Student: The target is a 4'-phosphopantetheinyl transferase superfamily protein from Cyclobacteriaceae: MKSFIGTDIESIERFQRLWTKKPHLLEKLFFSSELEKAKSSNHSAKHLTGLWCAKEAVLKAFAPVLELEVTLIEITKNPKGYPEAIIHHSEISSINYHLSISISHTGEMATATALVQILR

The starting nanobody is: QVQLVESGGGLVQAGGSLRLSCAASGINILYYDMAWYRQDPGKQRALVARIDRFEDTTYDDSVKGRFTISRDNAKNTVHLQMNSLKPEDTAVYYCNAGRKFRKLDYWGQGTQVTVSS

Structure prediction before any mutation:
């Protein structure tokens, strides 16, 4: 079994500016499901920054195994509220893996960590 | 294969303008930070202007107010509008595409800008 880790950190203020000034760019970078959840949250920019960090963390963790882009990685939540991802790549079903994601925020920054474990 | 092709360089009188263009193929610049660098003879490449994936821009102090970087993600192009050119702006200008976690950037071949007094 091999394990790979990715992490990312990002300013919430950056996504506040994007939310306000560049919604069309956000529509290109995020899934509609992700944007809808952010719109319904108490702090849309904080929520999106966390999702962005999660996408980047997953992308980095998968890099040794499968080349991805953020537009192929949809961040979701399971019923218990933990973050998960749907990987929209044709080859993902041929890979036996387990993915764990954690997202944290301060008042100014968001960060995420992703762990990919390649199974037999 | 990734290719960055610069155009728009040339000879211009001081006080004049040029518009540099960089056409990318083999990558989608939506995912990349894009930049223009310059190289003087015998020196390393120096950042002139940068526009990241979120369209935030950074400029070298010597070009602020005179140069403008822009990107068109739909056309996969980046531009550098160079106004009020000075002889010290004479250099080879390179287009660059990079990402935060990757060591290997992509570079164009460069385009010569020459500003005569």
């Amino acid at each position: 079994m091999k394990s790979f880790i990715g992490t990312d950190i990002e300013s919430i203020e950056r996504f506040q500016r994007l939310w306000t000034k560049k919604p069309h760019l956000l529509e290109k970078l995020f899934f509609s499901s992700e944007l809808e959840k952010a719109k319904s949250s108490n702090h849309s920019a904080k929520h999106l920054t966390g999702l962005w960090c999660a996408k980047e963390a997953v992308l980095k963790a998968f890099a040794p195994v499968l080349e991805l882009e953020v537009t192929l990685i949809e961040i979701t939540k399971n019923p218990k509220g933990y973050p998960e991802a749907i990987i929209h790549h044709s080859e993902i079903s041929s890979i036996n893996y387990h993915l764990s994601i954690s997202i944290s925020h301060t008042g100014e920054m968001a960060t995420a960590t992703a762990l990919v474990q390649i199974l037999r | 294969q990734v290719q960055l092709v610069e155009s728009g360089g040339g000879l211009v009188q001081a006080g004049g303008s040029l518009r540099l263009s960089c056409a990318a193929s083999g990558i989608n610049i939506l995912y990349y930070d894009m930049a223009w660098y310059r190289q003087d003879p015998g020196k390393q490449r120096a950042l002139v202007a940068r526009i990241d994936r979120f369209e935030d821009t950074t400029y070298d102090d010597s070009v602020k107010g005179r140069f403008t970087i822009s990107r068109d993600n739909a056309k996969n192009t980046v531009h550098l509008q160079m106004n009020s050119l000075k002889p010290e702006d004479t250099a080879v200008y390179y287009c660059n595409a990079g990402r935060k976690f990757r060591k290997l950037d992509y570079w164009g071949q460069g385009t010569q800008v020459t500003v005569s007094s």

Tutor: All structures and binding effects here are computed, not measured.

Student: Numbering sequentially along each chain, what does L30V+R102N do to the nanobody? In CDR1, L30 rests against target K28 and L29; in CDR3, R102 grazes target E67.

Tutor: Computed binding goes down sharply. V30 only brushes target L25 and L29, and N102 has no lasting partner. Valine may be too short to replace leucine, though either edit could be responsible.

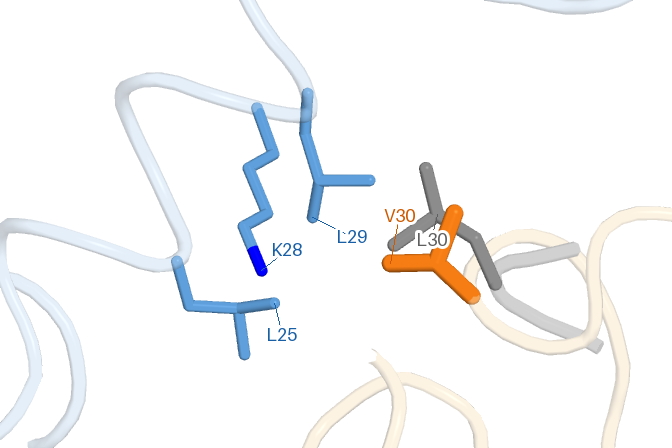
L30V near target L25, K28 and L29, with the old side chain gray, the new orange and target residues blue. In every panel, a dashed line is a polar contact in that particular model; the description keeps to bonds found in a majority of the models.

Student: What about Y31H+D56E+R102Y? Y31 lies against target E69, V70 and T71, hydrogen-bonding to T71. CDR2's D56 forms salt bridges with target R14 and R17, and R102 skims E67.

Tutor: This variant comes out ahead in the prediction and becomes the incumbent. H31 gives up V70 but keeps the rest, and binder E56 retains the salt bridges. Y102 settles against target L59, A63 and E67, while binder F101 gains A63. Covering that largely nonpolar patch plausibly helps, but no edit is isolated.

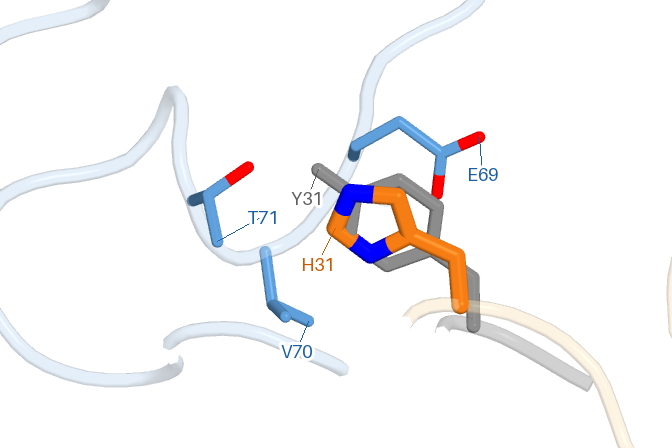
Y31H beside target E69, V70 and T71.

Student: And L30G+F101P? L30 touches target K28 and L29, while F101 covers target L59, K60 and A63.

Tutor: It is predicted to weaken binding greatly, and no reliable pose emerges. Both edits shed hydrophobic surface and may change loop shape.

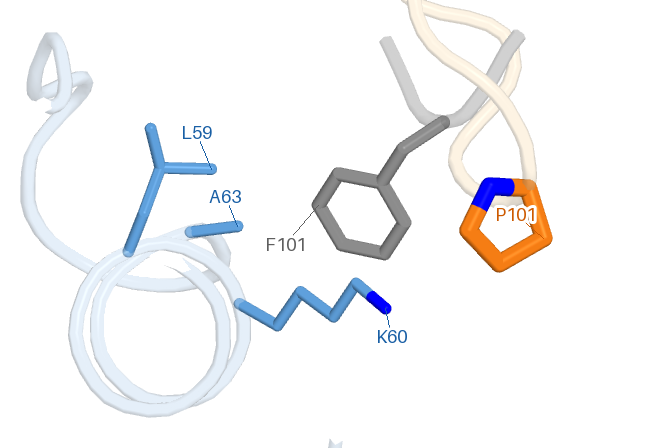
F101P with target L59, K60 and A63.

Student: How does L30E+F54S+R99S fare? Besides L30's contacts, it involves F54, nestled among target R14, F15, L18, L29 and W52, and R99, paired with target E69.

Tutor: It is far inferior by the score, with uncertain placement. Losing two greasy side chains and a salt bridge together could explain that.

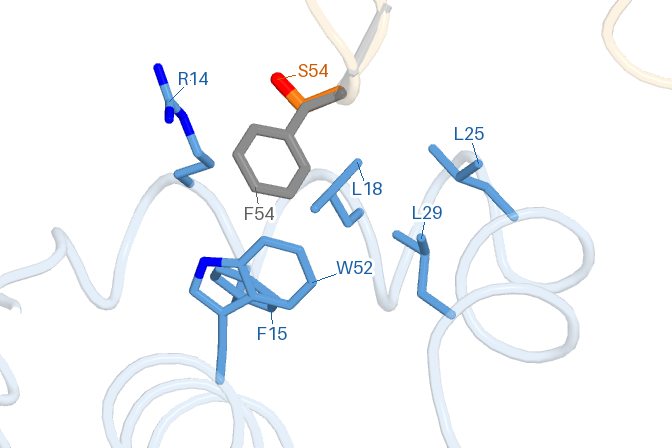
F54S, overlaid on the earlier pose, among target F15, L18 and W52.

Student: Take H31T+E56W. H31 contacts target E69 and T71, and binder E56 pairs with target R14 and R17.

Tutor: Computed binding goes down. T31 hydrogen-bonds to E69 but loses T71. W56 leans on target R14, R17, L18 and K22, yet cannot form salt bridges. Added bulk may not repay the lost polar interactions.

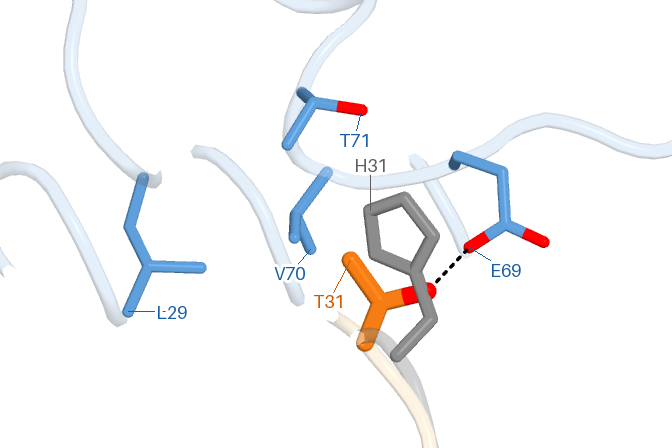
H31T near target E69, V70 and T71.

Student: What of F54A+E56W+L104I? F54 sits by target F15, L18 and W52, binder E56 holds the arginines, and CDR3's L104 just reaches target E67.

Tutor: The combination is predicted to be strongly deleterious and yields no trustworthy pose. Alanine probably leaves the ring's space empty, compounding the loss of charge at 56.

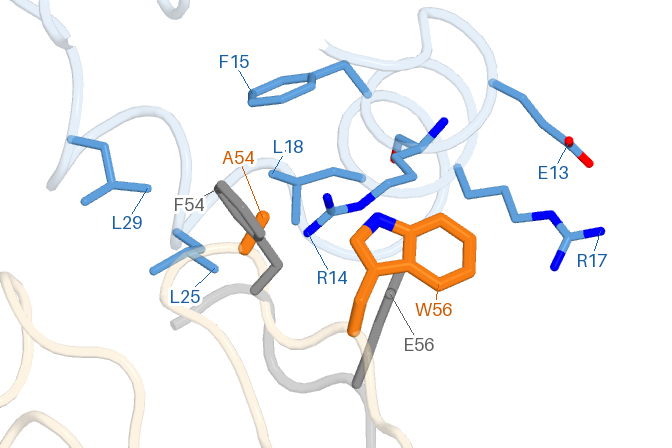
F54A+E56W facing target R14, F15, R17 and L18.

Student: Suppose we take F101R+Y102L. Both original rings touch target L59 and A63, with F101 also on K60 and Y102 on E67.

Tutor: That comes out behind in the prediction. R101 merely grazes target I9, L102 has no stable contact, and binder L30 loses target K28. The patch seems to prefer the aromatic pair.

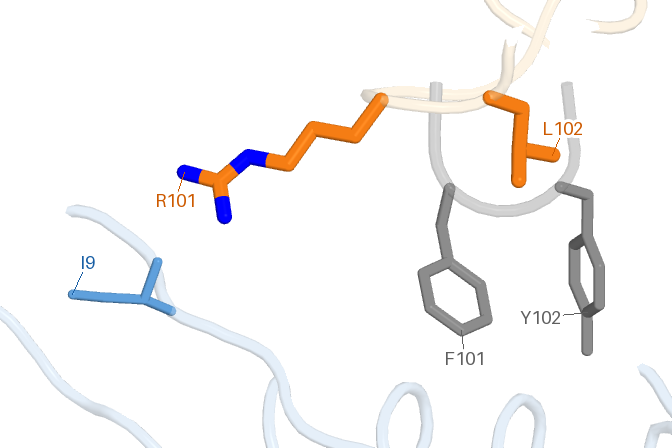
F101R+Y102L near target I9, with the old binder overlaid on the new pose.

Student: And R53P+E55K+L104P? R53 lies on target W52 and pairs with target E56. E55 touches target L25 and pairs with K22, while L104 brushes E67.

Tutor: Computed binding goes down steeply, and the pose is unresolved. Lysine would put like charges together at K22, while the prolines remove a salt-bridging arginine and may distort the loops.

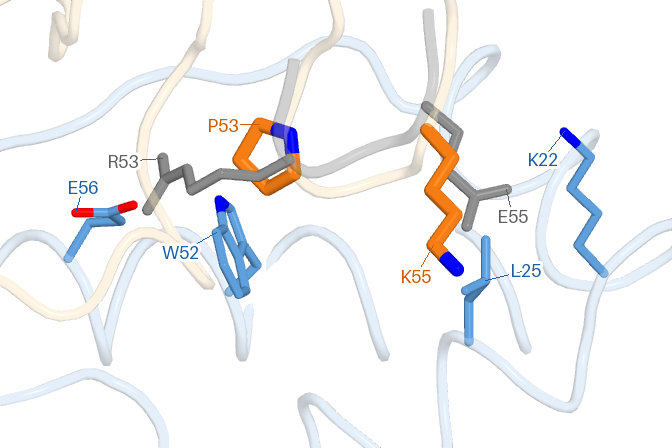
E55K+R53P with target K22, L25, W52 and E56.

Student: What happens with F54Y+E56W+R99Y? F54 occupies its mostly hydrophobic site, binder E56 pairs with target R14 and R17, and R99 with target E69.

Tutor: It falls far behind in the prediction, without a dependable pose. Tyrosine's hydroxyl may fit poorly, but the lost salt bridges could suffice as an explanation.

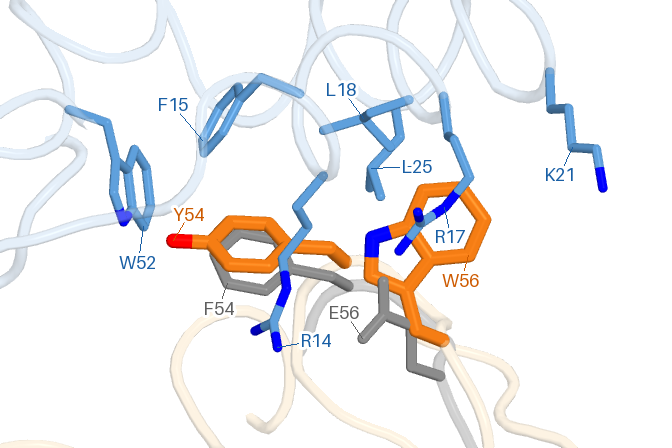
F54Y+E56W near target R14, F15, R17, L18 and W52.

Student: How about G98I+D105N? Neither CDR3 residue consistently touches the target.

Tutor: It is predicted to strengthen binding and becomes the incumbent. The replacements make no steady contact either, so contacts don't explain it. Replacing glycine might stiffen the loop.

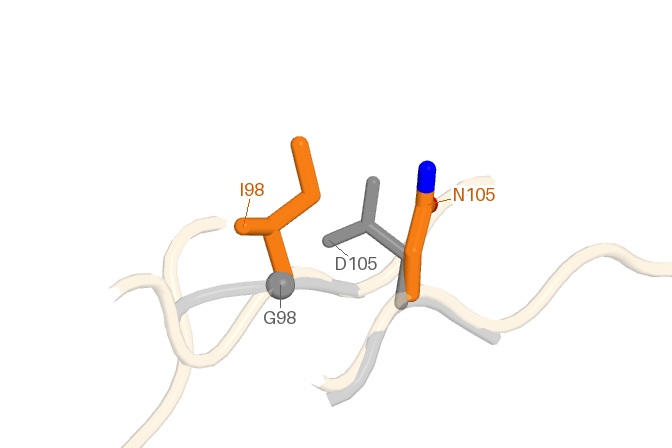
G98I+D105N, with no target residue close enough to draw.

Student: Consider Y32F+M34L+D52N. Binder Y32 and M34 have no regular target partners, and D52, initially paired with target R14, now only skims it.

Tutor: This variant is superior by the score, so its edits join the incumbent. F32 and L34 still lack partners, N52 skims R14, and F54 loses target L29. The contacts offer no explanation; better loop support is one possibility.

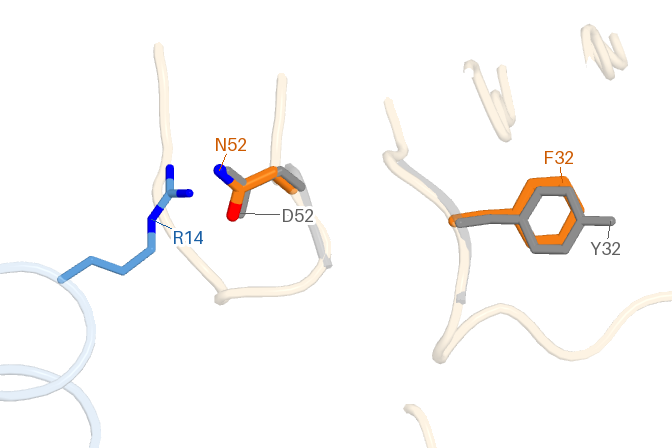
D52N+Y32F with target R14.

Student: What does L30H+H31W+R53V do? L30 meets target K28 and L29, H31 hydrogen-bonds to target T71, and R53 engages target W52 and E56.

Tutor: It is predicted to weaken binding substantially. W31 spreads over target L29, E69, V70 and T71 without the hydrogen bond. H30 only grazes its partners, and V53 just reaches target L25. F54 regains L29, but E55 no longer lies against K22. The new packing apparently cannot offset these losses.

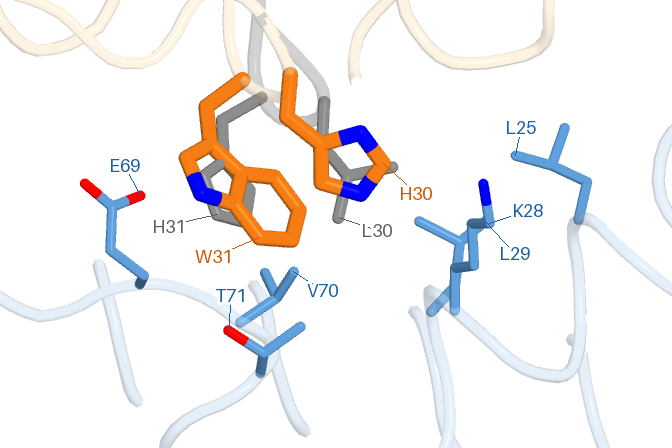
H31W+L30H beside target K28, L29, E69 and T71.

Student: And H31K+F54S+F101W? H31 contacts target E69 and T71; F54, target R14, F15, L18 and W52; and F101, target L59, K60 and A63.

Tutor: Computed binding goes down heavily, with no convincing pose. Losing F54's ring is a likely contributor, so this says little about lysine or tryptophan individually.

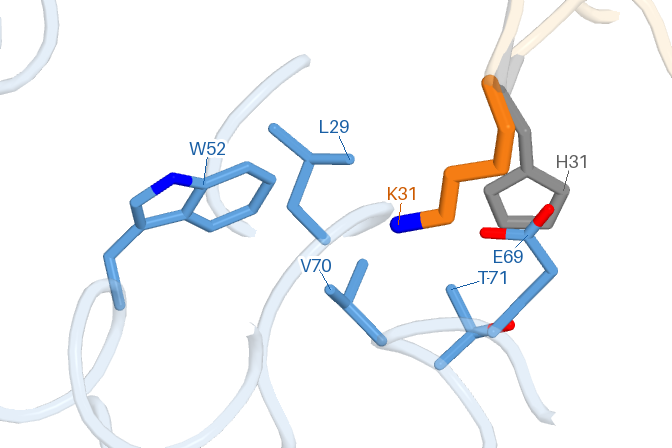
H31K, overlaid on the earlier pose, near target E69, V70 and T71.

Student: What about L30R+F54S+E55V? L30 adjoins target K28 and L29, F54 sits by target F15 and W52, and E55 pairs with target K22.

Tutor: By the score it is much inferior, and its position is uncertain. Arginine could repel K28, serine cannot fill the ring's space, and valine cannot pair with K22.

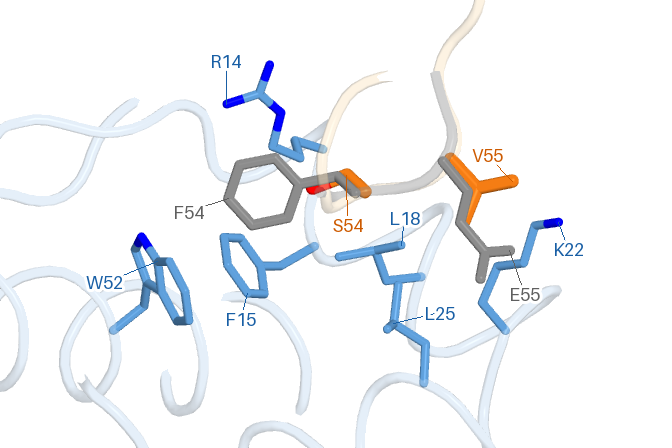
F54S+E55V, overlaid on the earlier pose, near target F15, L18, K22 and W52.

Student: Take I98D+R99T+K100E. Of these, only R99 has a steady target partner in the incumbent, E69.

Tutor: This is predicted to be severely deleterious. None of the replacements holds a contact. The salt bridge disappears, and a more acidic loop probably suits target E56 and E69 poorly.

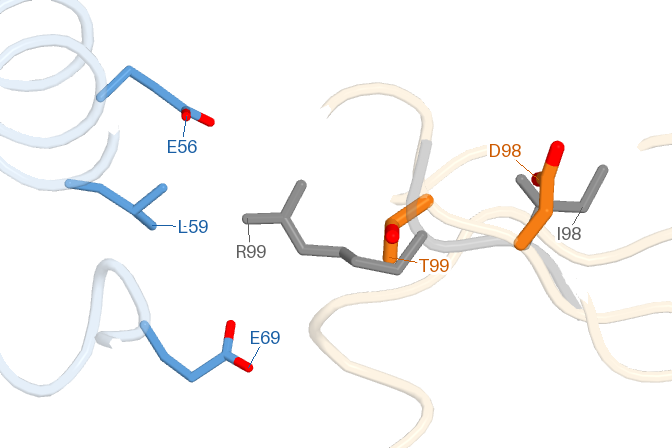
R99T+I98D near target E56, L59 and E69.

Student: And H31M+R99M? Both original residues contact target E69, and H31 also hydrogen-bonds to T71.

Tutor: It comes out far behind in the prediction. M31 rests only on target V70, M99 finds no lasting partner, and binder R53 loses its packing against target W52. This site appears to need polar partners.

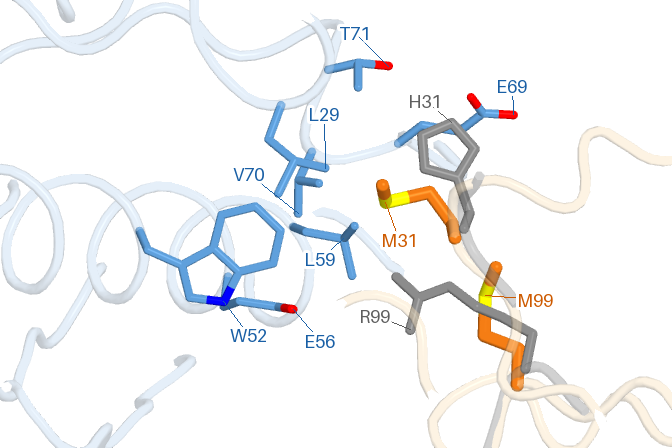
H31M+R99M near target W52, E69, V70 and T71.

Student: Which design is best overall?

Tutor: The one carrying Y31H+Y32F+M34L+D52N+D56E+G98I+R102Y+D105N, whose pose is confident and whose predicted binding is far stronger than the start's: QVQLVESGGGLVQAGGSLRLSCAASGINILHFDLAWYRQDPGKQRALVARINRFEETTYDDSVKGRFTISRDNAKNTVHLQMNSLKPEDTAVYYCNAIRKFYKLNYWGQGTQVTVSS

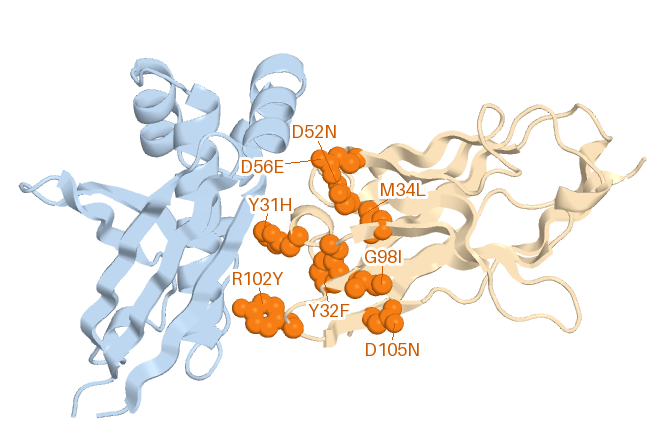
The final complex, with the target pale blue, the binder pale orange and changed side chains as orange spheres.

Student: What does this target want from a binder?

Tutor: The predictions favor hydrophobic side chains on its helical surfaces: binder L30 against K28 and L29, F54 among R14, F15, L18 and W52, and F101 over L59, K60 and A63. Binder Y102 adds packing on L59 and E67, plus a hydrogen bond to L68's backbone.

They also favor complementary charges: acidic binder positions 55 and 56 facing K22 and the R14/R17 pair, and arginines at 53 and 99 facing target E56 and E69. Position 31 suits a ring that hydrogen-bonds to target T71.

Variants that shrink the hydrophobic anchors, or neutralize or reverse those charges, fare poorly, while gains can come from positions with little contact. Because every variant combines edits, each single-position preference remains an inference.